# Tuning a nanobody against SoxZ

The target is the thiosulfate oxidation carrier complex protein SoxZ from a Rhodospirillales bacterium.

Target sequence: MKPETPRIDMPRTAQAGEIIRILTKIRHPMETGWRRGGDGKKVPRNRINKFVCDFNGKEVFSADFHSGVSADPYLVFHAKVSGTGTYNFKWEADDGKVFTASAPITTVGV

Starting nanobody (VHH): QVQLVESGGGVVQPGRSLRLSCAASGSISRIQLMGWYRQAPGKQRELVASIRVFVGSTNYADSVKGRFTISRDNSKNTMYLQMNSLKPEDTAVYYCYAERGIFIPDPDPDEYNYWGQGTQVTVSS

Modelled complex:
């Protein structure tokens, strides 16, 4: 698995109005700016600083990552499922890179 | 791979109770939903009850509300269906069901649903 690969774990189906748990993780070194590389020089600070989740383009959750978050940060949150659609996930890093993932969910009846 | 093993079925008189069990094993950490379906002769398989593993919320078919209770023992990875006030129309094969979530990356994209072998419940005088 490549570095900076998002990981998502969430229900595949839900009832409309159901609250689900979404688990997210991204492989990322979260460089503090204090580590020295093999050449003896400091590795520049580079951290994931923001996470956003939307459902069909409408934001449902966001978080800012503070400097104390360790490598391979993970975040668990709850969302109320409004219907069938797609959750989109975005991580932003200090170096301007953006990492994304998407996962569908289908509403079902009893 | 997830294996589901049901137990507790049998023949009972109307108005009596049975408790079904479903033990889950294998790659169970990814299971998001567990439940019970039933299929009576000549009918389609129908949802009886379900429970969301992490949130704990439950859902019931209208025909069993107030009579059946689904629960789960996280320490034993076992789901239960308490069936009270049984009626002849509850006669069916009862199947344990589990559904894993969406995982990205997905190591096994073709396998989302898991079924037990079924256990017979017969309610007759």
């Amino acid at each position: 698995m490549k570095p900076e690969t998002p990981r998502i774990d969430m229900p595949r189906t839900a009832q409309a109005g159901e609250i689900i748990r979404i688990l997210t993780k991204i492989r990322h070194p979260m460089e503090t700016g204090w580590r020295r590389g093999g050449d003896g020089k400091k590795v520049p600070r580079n951290r994931i600083n923001k996470f956003v989740c939307d459902f069909n383009g409408k934001e449902v959750f966001s978080a800012d990552f503070h400097s104390g978050v360790s490598a391979d940060p993970y975040l668990v949150f709850h969302a109320k499922v409004s219907g069938t659609g797609t959750y989109n996930f975005k991580w932003e890093a200090d170096d301007g890179k953006v990492f994304t993932a998407s996962a569908p969910i289908t509403t079902v009846g009893v | 791979q997830v294996q589901l093993v049901e137990s507790g079925g049998g023949v009972v008189q109307p108005g009596r109770s049975l408790r079904l069990s479903c033990a889950a094993s294998g790659s169970i950490s990814r299971i998001q939903l567990m439940g019970w379906y039933r299929q009576a002769p000549g009918k389609q398989r129908e949802l009886v009850a379900s429970i969301r593993v992490f949130v704990g919320s439950t859902n019931y078919a209208d025909s069993v509300k107030g009579r059946f209770t689904i629960s789960r023992d996280n320490s034993k990875n076992t789901m239960y269906l308490q069936m009270n006030s049984l009626k002849p129309e509850d006669t069916a094969v009862y199947y344990c069901y589990a559904e894993r979530g969406i995982f990205i990356p997905d190591p096994d994209p073709d396998e989302y649903n898991y079924w037990g072998q079924g256990t017979q419940v017969t309610v007759s005088s």

The site includes the target's strand R7 to M10, the following loop through Q15, strand residues E18 to R21, and A103, P104 and V110. The binder's CDR3 pairs with the first strand, while CDR2 reaches toward E18 and R21. Numbering runs sequentially along each chain rather than following an antibody scheme.

All structures and effects here are computed, not measured. Each step mutates the template, meaning the best binder so far, and is compared with it.

## 1. P105L + Y112F

Is P105L + Y112F bad news for binding?

Prediction: Yes, binding is expected to weaken, and the template stays. In CDR3, P105 grazes target M1 and P6, while Y112 lies against target R12. The variant has no reliable pose. Losing proline's rigidity or tyrosine's hydroxyl could be responsible.

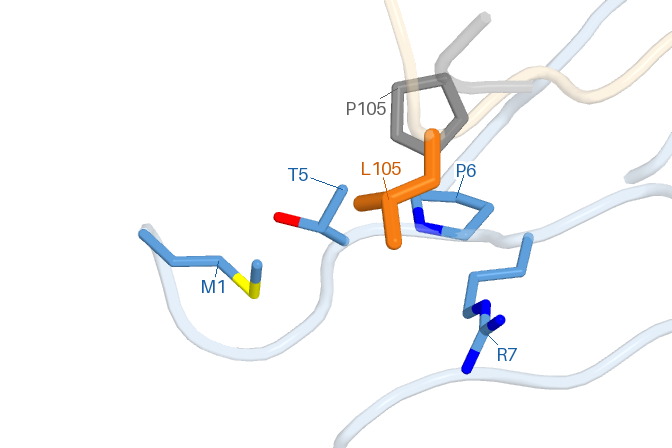
P105L near target M1, P6 and R7, with the old side chain gray, the new one orange and target residues blue. Throughout, dashed lines are the polar contacts of just the one model drawn; some don't hold up in repeat predictions, and the text doesn't count them.

## 2. N59S + I104L

Does N59S + I104L strengthen binding?

Prediction: No, modelled binding stays about the same, so neither mutation is adopted. Shortening N59 in CDR2 gives up a hydrogen bond to target Q15 and most contact with V110. In CDR3, leucine preserves I104's backbone bond to target I8 and its packing against I8 and A103, suggesting that either hydrophobic shape fits.

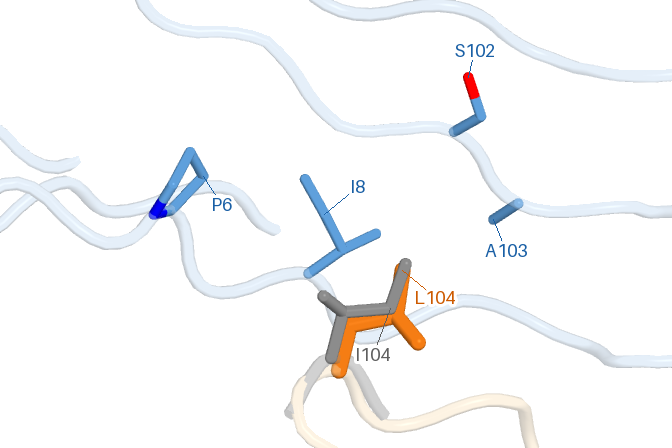
I104L beside target I8 and A103.

## 3. R52N + I102F

What is the call on R52N + I102F: keep, cut or indifferent?

Prediction: Indifferent; computed binding is flat and the template stands. Replacing R52 in CDR2 removes its salt bridge to target E18 and its hydrogen bond to the T13 backbone, though binder S57 now bonds to E18. In CDR3, F102 retains the backbone bond to target M10 and contacts with R12 and P104, and takes over A103 from binder I104. Gains may offset losses.

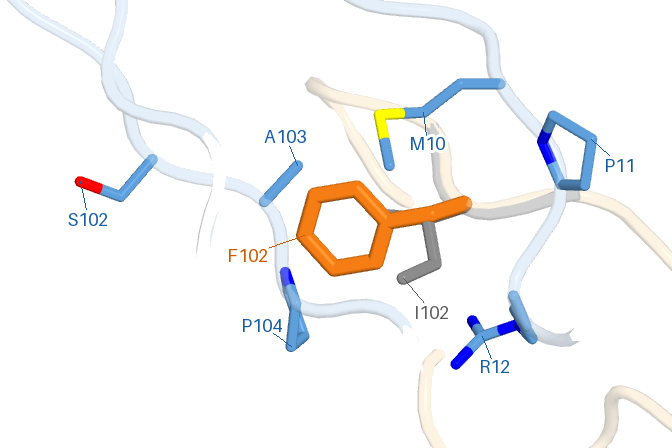
I102F among target M10, R12, A103 and P104.

## 4. E99R

Is E99R bad news for binding?

Prediction: Yes, binding is expected to suffer, and E99 stays. This CDR3 glutamate touches and hydrogen-bonds to target T13. With arginine, no dependable pose emerges, plausibly because a longer, positive side chain disrupts that bond and approaches target R12.

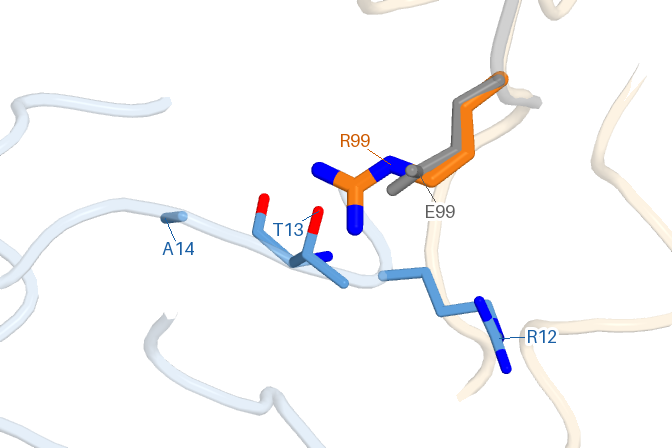
E99R laid onto the template's pose, near target R12 and T13.

## 5. S57A

Does S57A strengthen binding?

Prediction: No, modelled binding is about level, and serine remains. S57 in CDR2 only brushes target E18, and alanine makes no lasting contact. The hydroxyl appears to contribute little in this template.

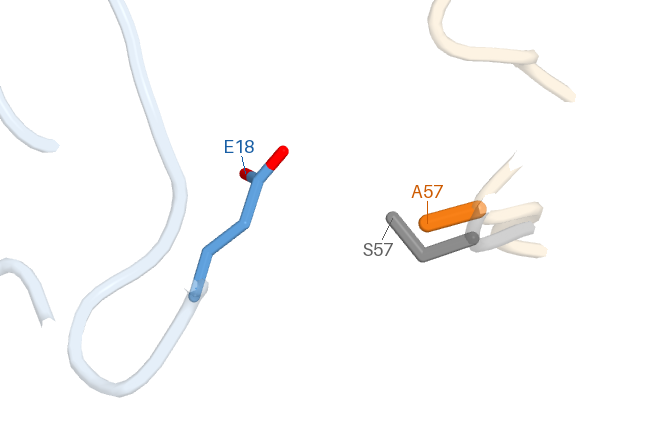
S57A near target E18.

## 6. E99Q + G101F

Keep, cut or indifferent on E99Q + G101F?

Prediction: Cut; computed binding worsens. Glutamine removes the charge from the binder's link to target T13. Phenylalanine adds a ring where CDR3's G101 skims target M10, P11 and R12. The pose becomes uncertain, and either lost charge or crowding could explain it.

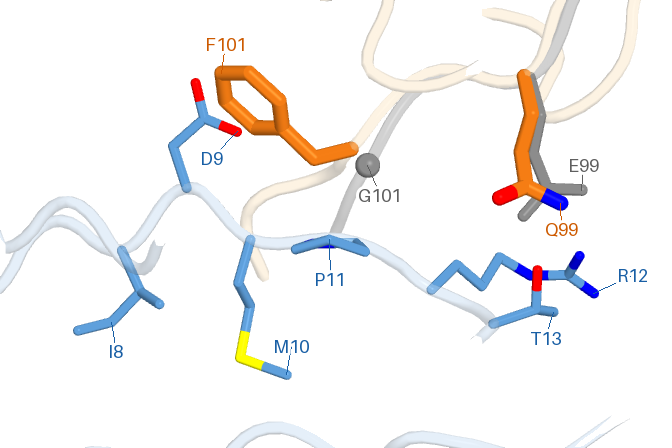
E99Q + G101F laid onto the template's pose, along target M10 to T13.

## 7. P105V + Y112Q

Does P105V + Y112Q spell bad news for binding?

Prediction: Yes, expected binding falls, and the pair is dropped. The ring against target R12 becomes a neutral amide, and no trustworthy pose results. As in step 1, P105 is also replaced, so its stiffness may support CDR3, although neither step isolates it.

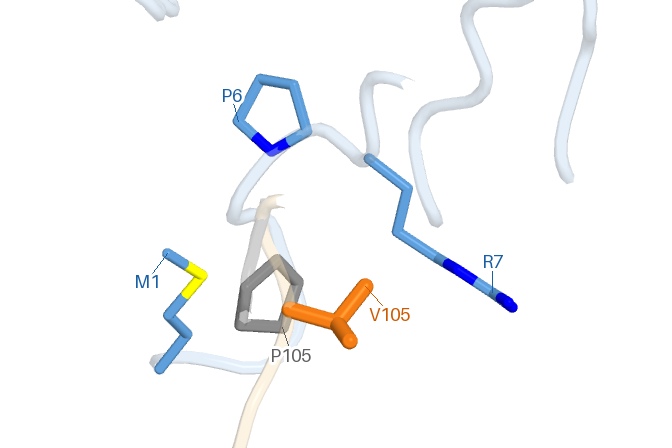
P105V near target M1, P6 and R7.

## 8. E99D + G101A

Does E99D + G101A strengthen binding?

Prediction: No, modelled binding gets weaker, and the template is unchanged. Even these modest mutations leave the complex without a settled pose. Aspartate keeps the charge but may fall short of target T13, while alanine's methyl may crowd the stretch from M10 to R12.

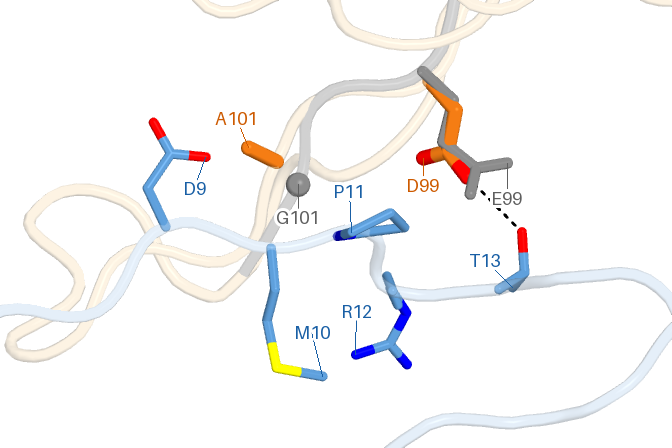
E99D + G101A beside target M10 to T13.

## 9. F54A + I104D

What is the call on F54A + I104D?

Prediction: Cut; computed binding declines. Alanine removes the CDR2 ring resting on target R21, and aspartate puts a charge where I104 meets hydrophobic target I8 and A103. No pose is well supported. Burying a charge is a plausible cost, but F54A may contribute.

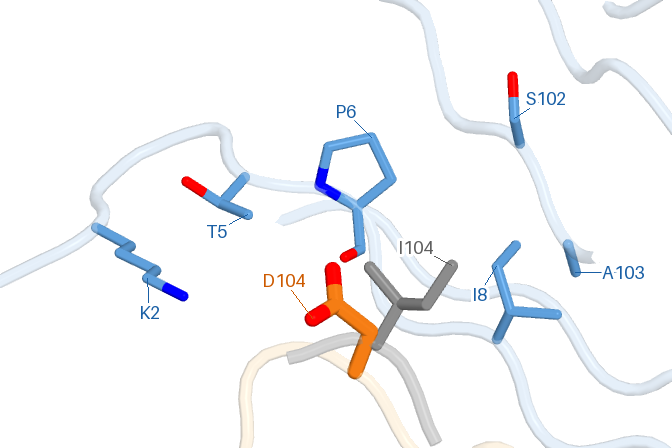
I104D near target I8 and A103.

## 10. Y112D

Is Y112D bad news for binding?

Prediction: No, it is very good news: predicted binding improves greatly, and this becomes the template. Tyrosine simply lies against target R12, whereas aspartate keeps contact and adds a salt bridge. Binder E99 now touches R12 too, and R100 bonds to it through its backbone.

Charge pairing probably drives the gain. It comes despite R100's positive charge sitting near R12, and despite looser contact of binder Q32 with target P11 and binder F54 with target R21.

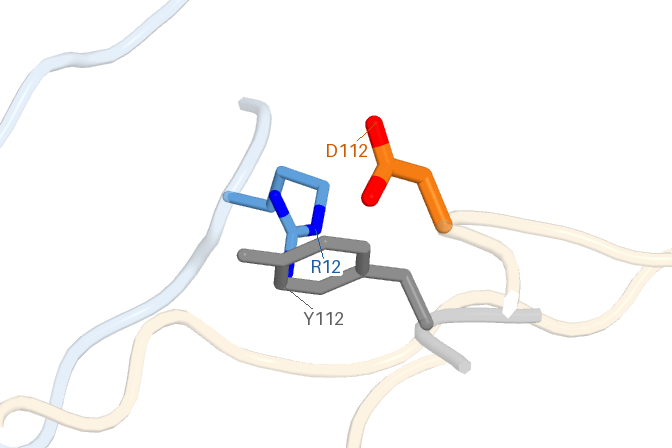
Y112D beside target R12.

## 11. F103Y

Does F103Y strengthen binding?

Prediction: No, modelled binding weakens, so the template keeps phenylalanine. Both rings rest against target D9 from CDR3, and the added hydroxyl gains no hydrogen bond to the target. The contacts do not explain the decline.

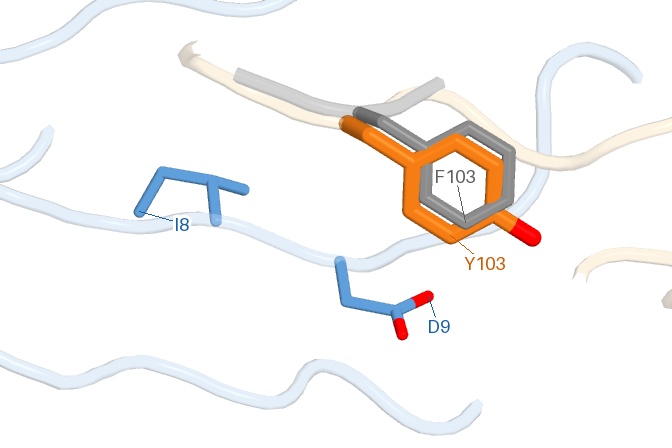
F103Y next to target I8 and D9.

## 12. I102D + I104D

Keep, cut or indifferent on I102D + I104D?

Prediction: Cut; computed binding is far worse. These isoleucines pair their backbones with target M10 and I8, and their side chains cover both residues along with R12, A103 and P104. The aspartates yield no credible pose. Charges that favor water probably suit this largely hydrophobic patch poorly, even with R12 nearby.

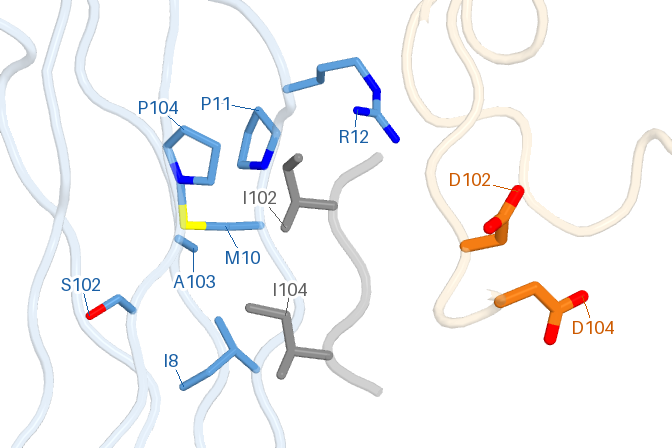
I102D + I104D laid onto the template's pose, near target I8, M10, R12, A103 and P104.

## 13. G101I

Would G101I be bad news for binding?

Prediction: Yes, expected binding drops sharply, and glycine stays. In this template, G101's backbone hydrogen-bonds to target R12. Isoleucine leaves the pose unresolved. Together with steps 6 and 8, this suggests that the position lacks room for a side chain or needs glycine's backbone freedom.

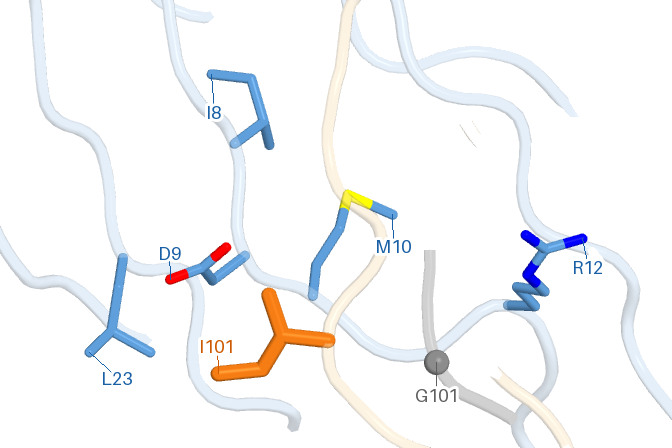
G101I near target D9, M10 and R12.

## 14. R52Q + F54V

Does R52Q + F54V strengthen binding?

Prediction: Yes, modelled binding strengthens, and both mutations enter the template. Glutamine keeps arginine's contact with target P11 and its bond to the T13 backbone, trading the E18 salt bridge for a hydrogen bond. Valine settles against target R21, which F54 now only skims.

Binder S57 and N59 also gain bonds to E18, and L33 meets target T13, while packing is lost between binder L47 and target V110 and between E99 and T13. The smaller residues may let CDR2 sit more snugly, but neither can be credited alone.

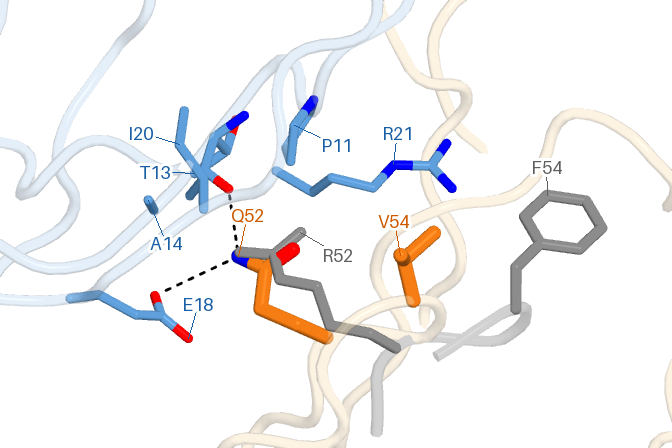
R52Q + F54V among target P11, T13, E18 and R21.

## 15. Q52L + E99R

What is the call on Q52L + E99R?

Prediction: Cut; computed binding is much worse, with no reliable pose. Leucine cannot make Q52's side-chain hydrogen bonds around target T13 and E18. Arginine replaces an acid that touches target R12 and bonds to T13. E99R is unfavorable alone in step 4, so leucine's share is unknown.

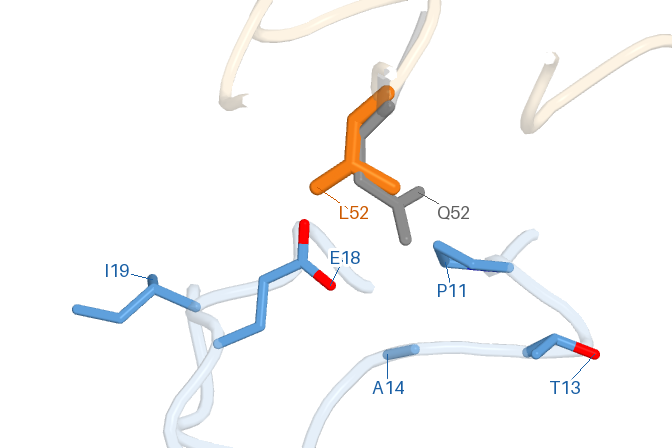
Q52L laid onto the template's pose, near target P11, T13 and E18.

## 16. F103Y + D108G

Is F103Y + D108G bad news for binding?

Prediction: No, it is good news: predicted binding improves, and both are carried forward. Y103 still rests on target D9, and CDR3 position 108 has no steady target contact before or after. Binder Q32 gains contact with target M10, and L47 regains V110.

Glycine might relax the loop. However, CDR2 has also changed since F103Y alone fares worse in step 11, so the cause remains open.

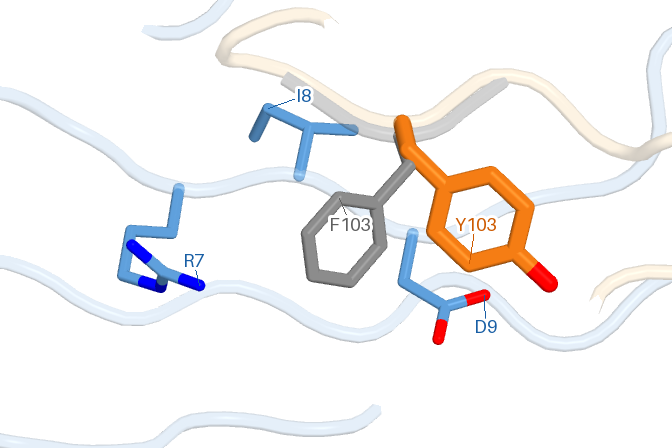
F103Y beside target R7, I8 and D9.

## The resulting design

The best design carries R52Q + F54V + F103Y + D108G + Y112D. Its predicted binding is far better than the start's, and its modelled interface is confident.

Final sequence: QVQLVESGGGVVQPGRSLRLSCAASGSISRIQLMGWYRQAPGKQRELVASIQVVVGSTNYADSVKGRFTISRDNSKNTMYLQMNSLKPEDTAVYYCYAERGIYIPDPGPDEDNYWGQGTQVTVSS

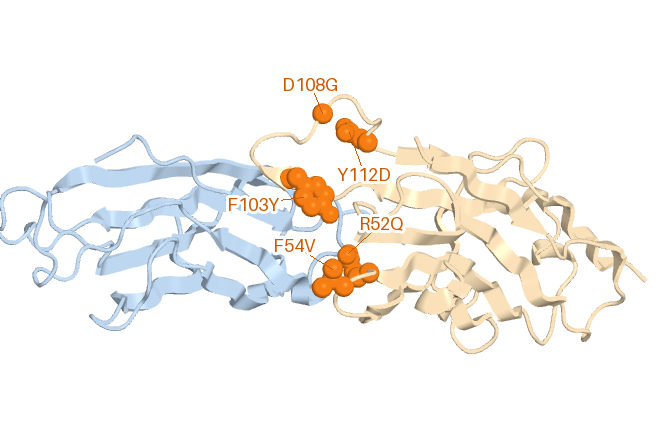
The whole final complex, with the target pale blue, the binder pale orange and side chains that differ from the start as orange spheres.

## What SoxZ wants from a binder

The predictions favor a CDR3 that pairs its backbone with target I8 and M10, using hydrophobic side chains at binder positions 102 and 104. Isoleucine serves at both, and phenylalanine at 102 and leucine at 104 appear tolerated in paired mutations. Around target R12 and T13, they favor aspartate at 112, glutamate at 99 and glycine at 101.

In CDR2, they favor Q52 together with V54, giving hydrogen bonds to target T13 and E18 and compact packing against R21. An aromatic ring at 103 covers target D9, with tyrosine favored only in the later design containing G108.

The predictions argue against arginine at 99, bulk at 101 and acids at 102 and 104 together. More tentatively, they also discourage replacing P105.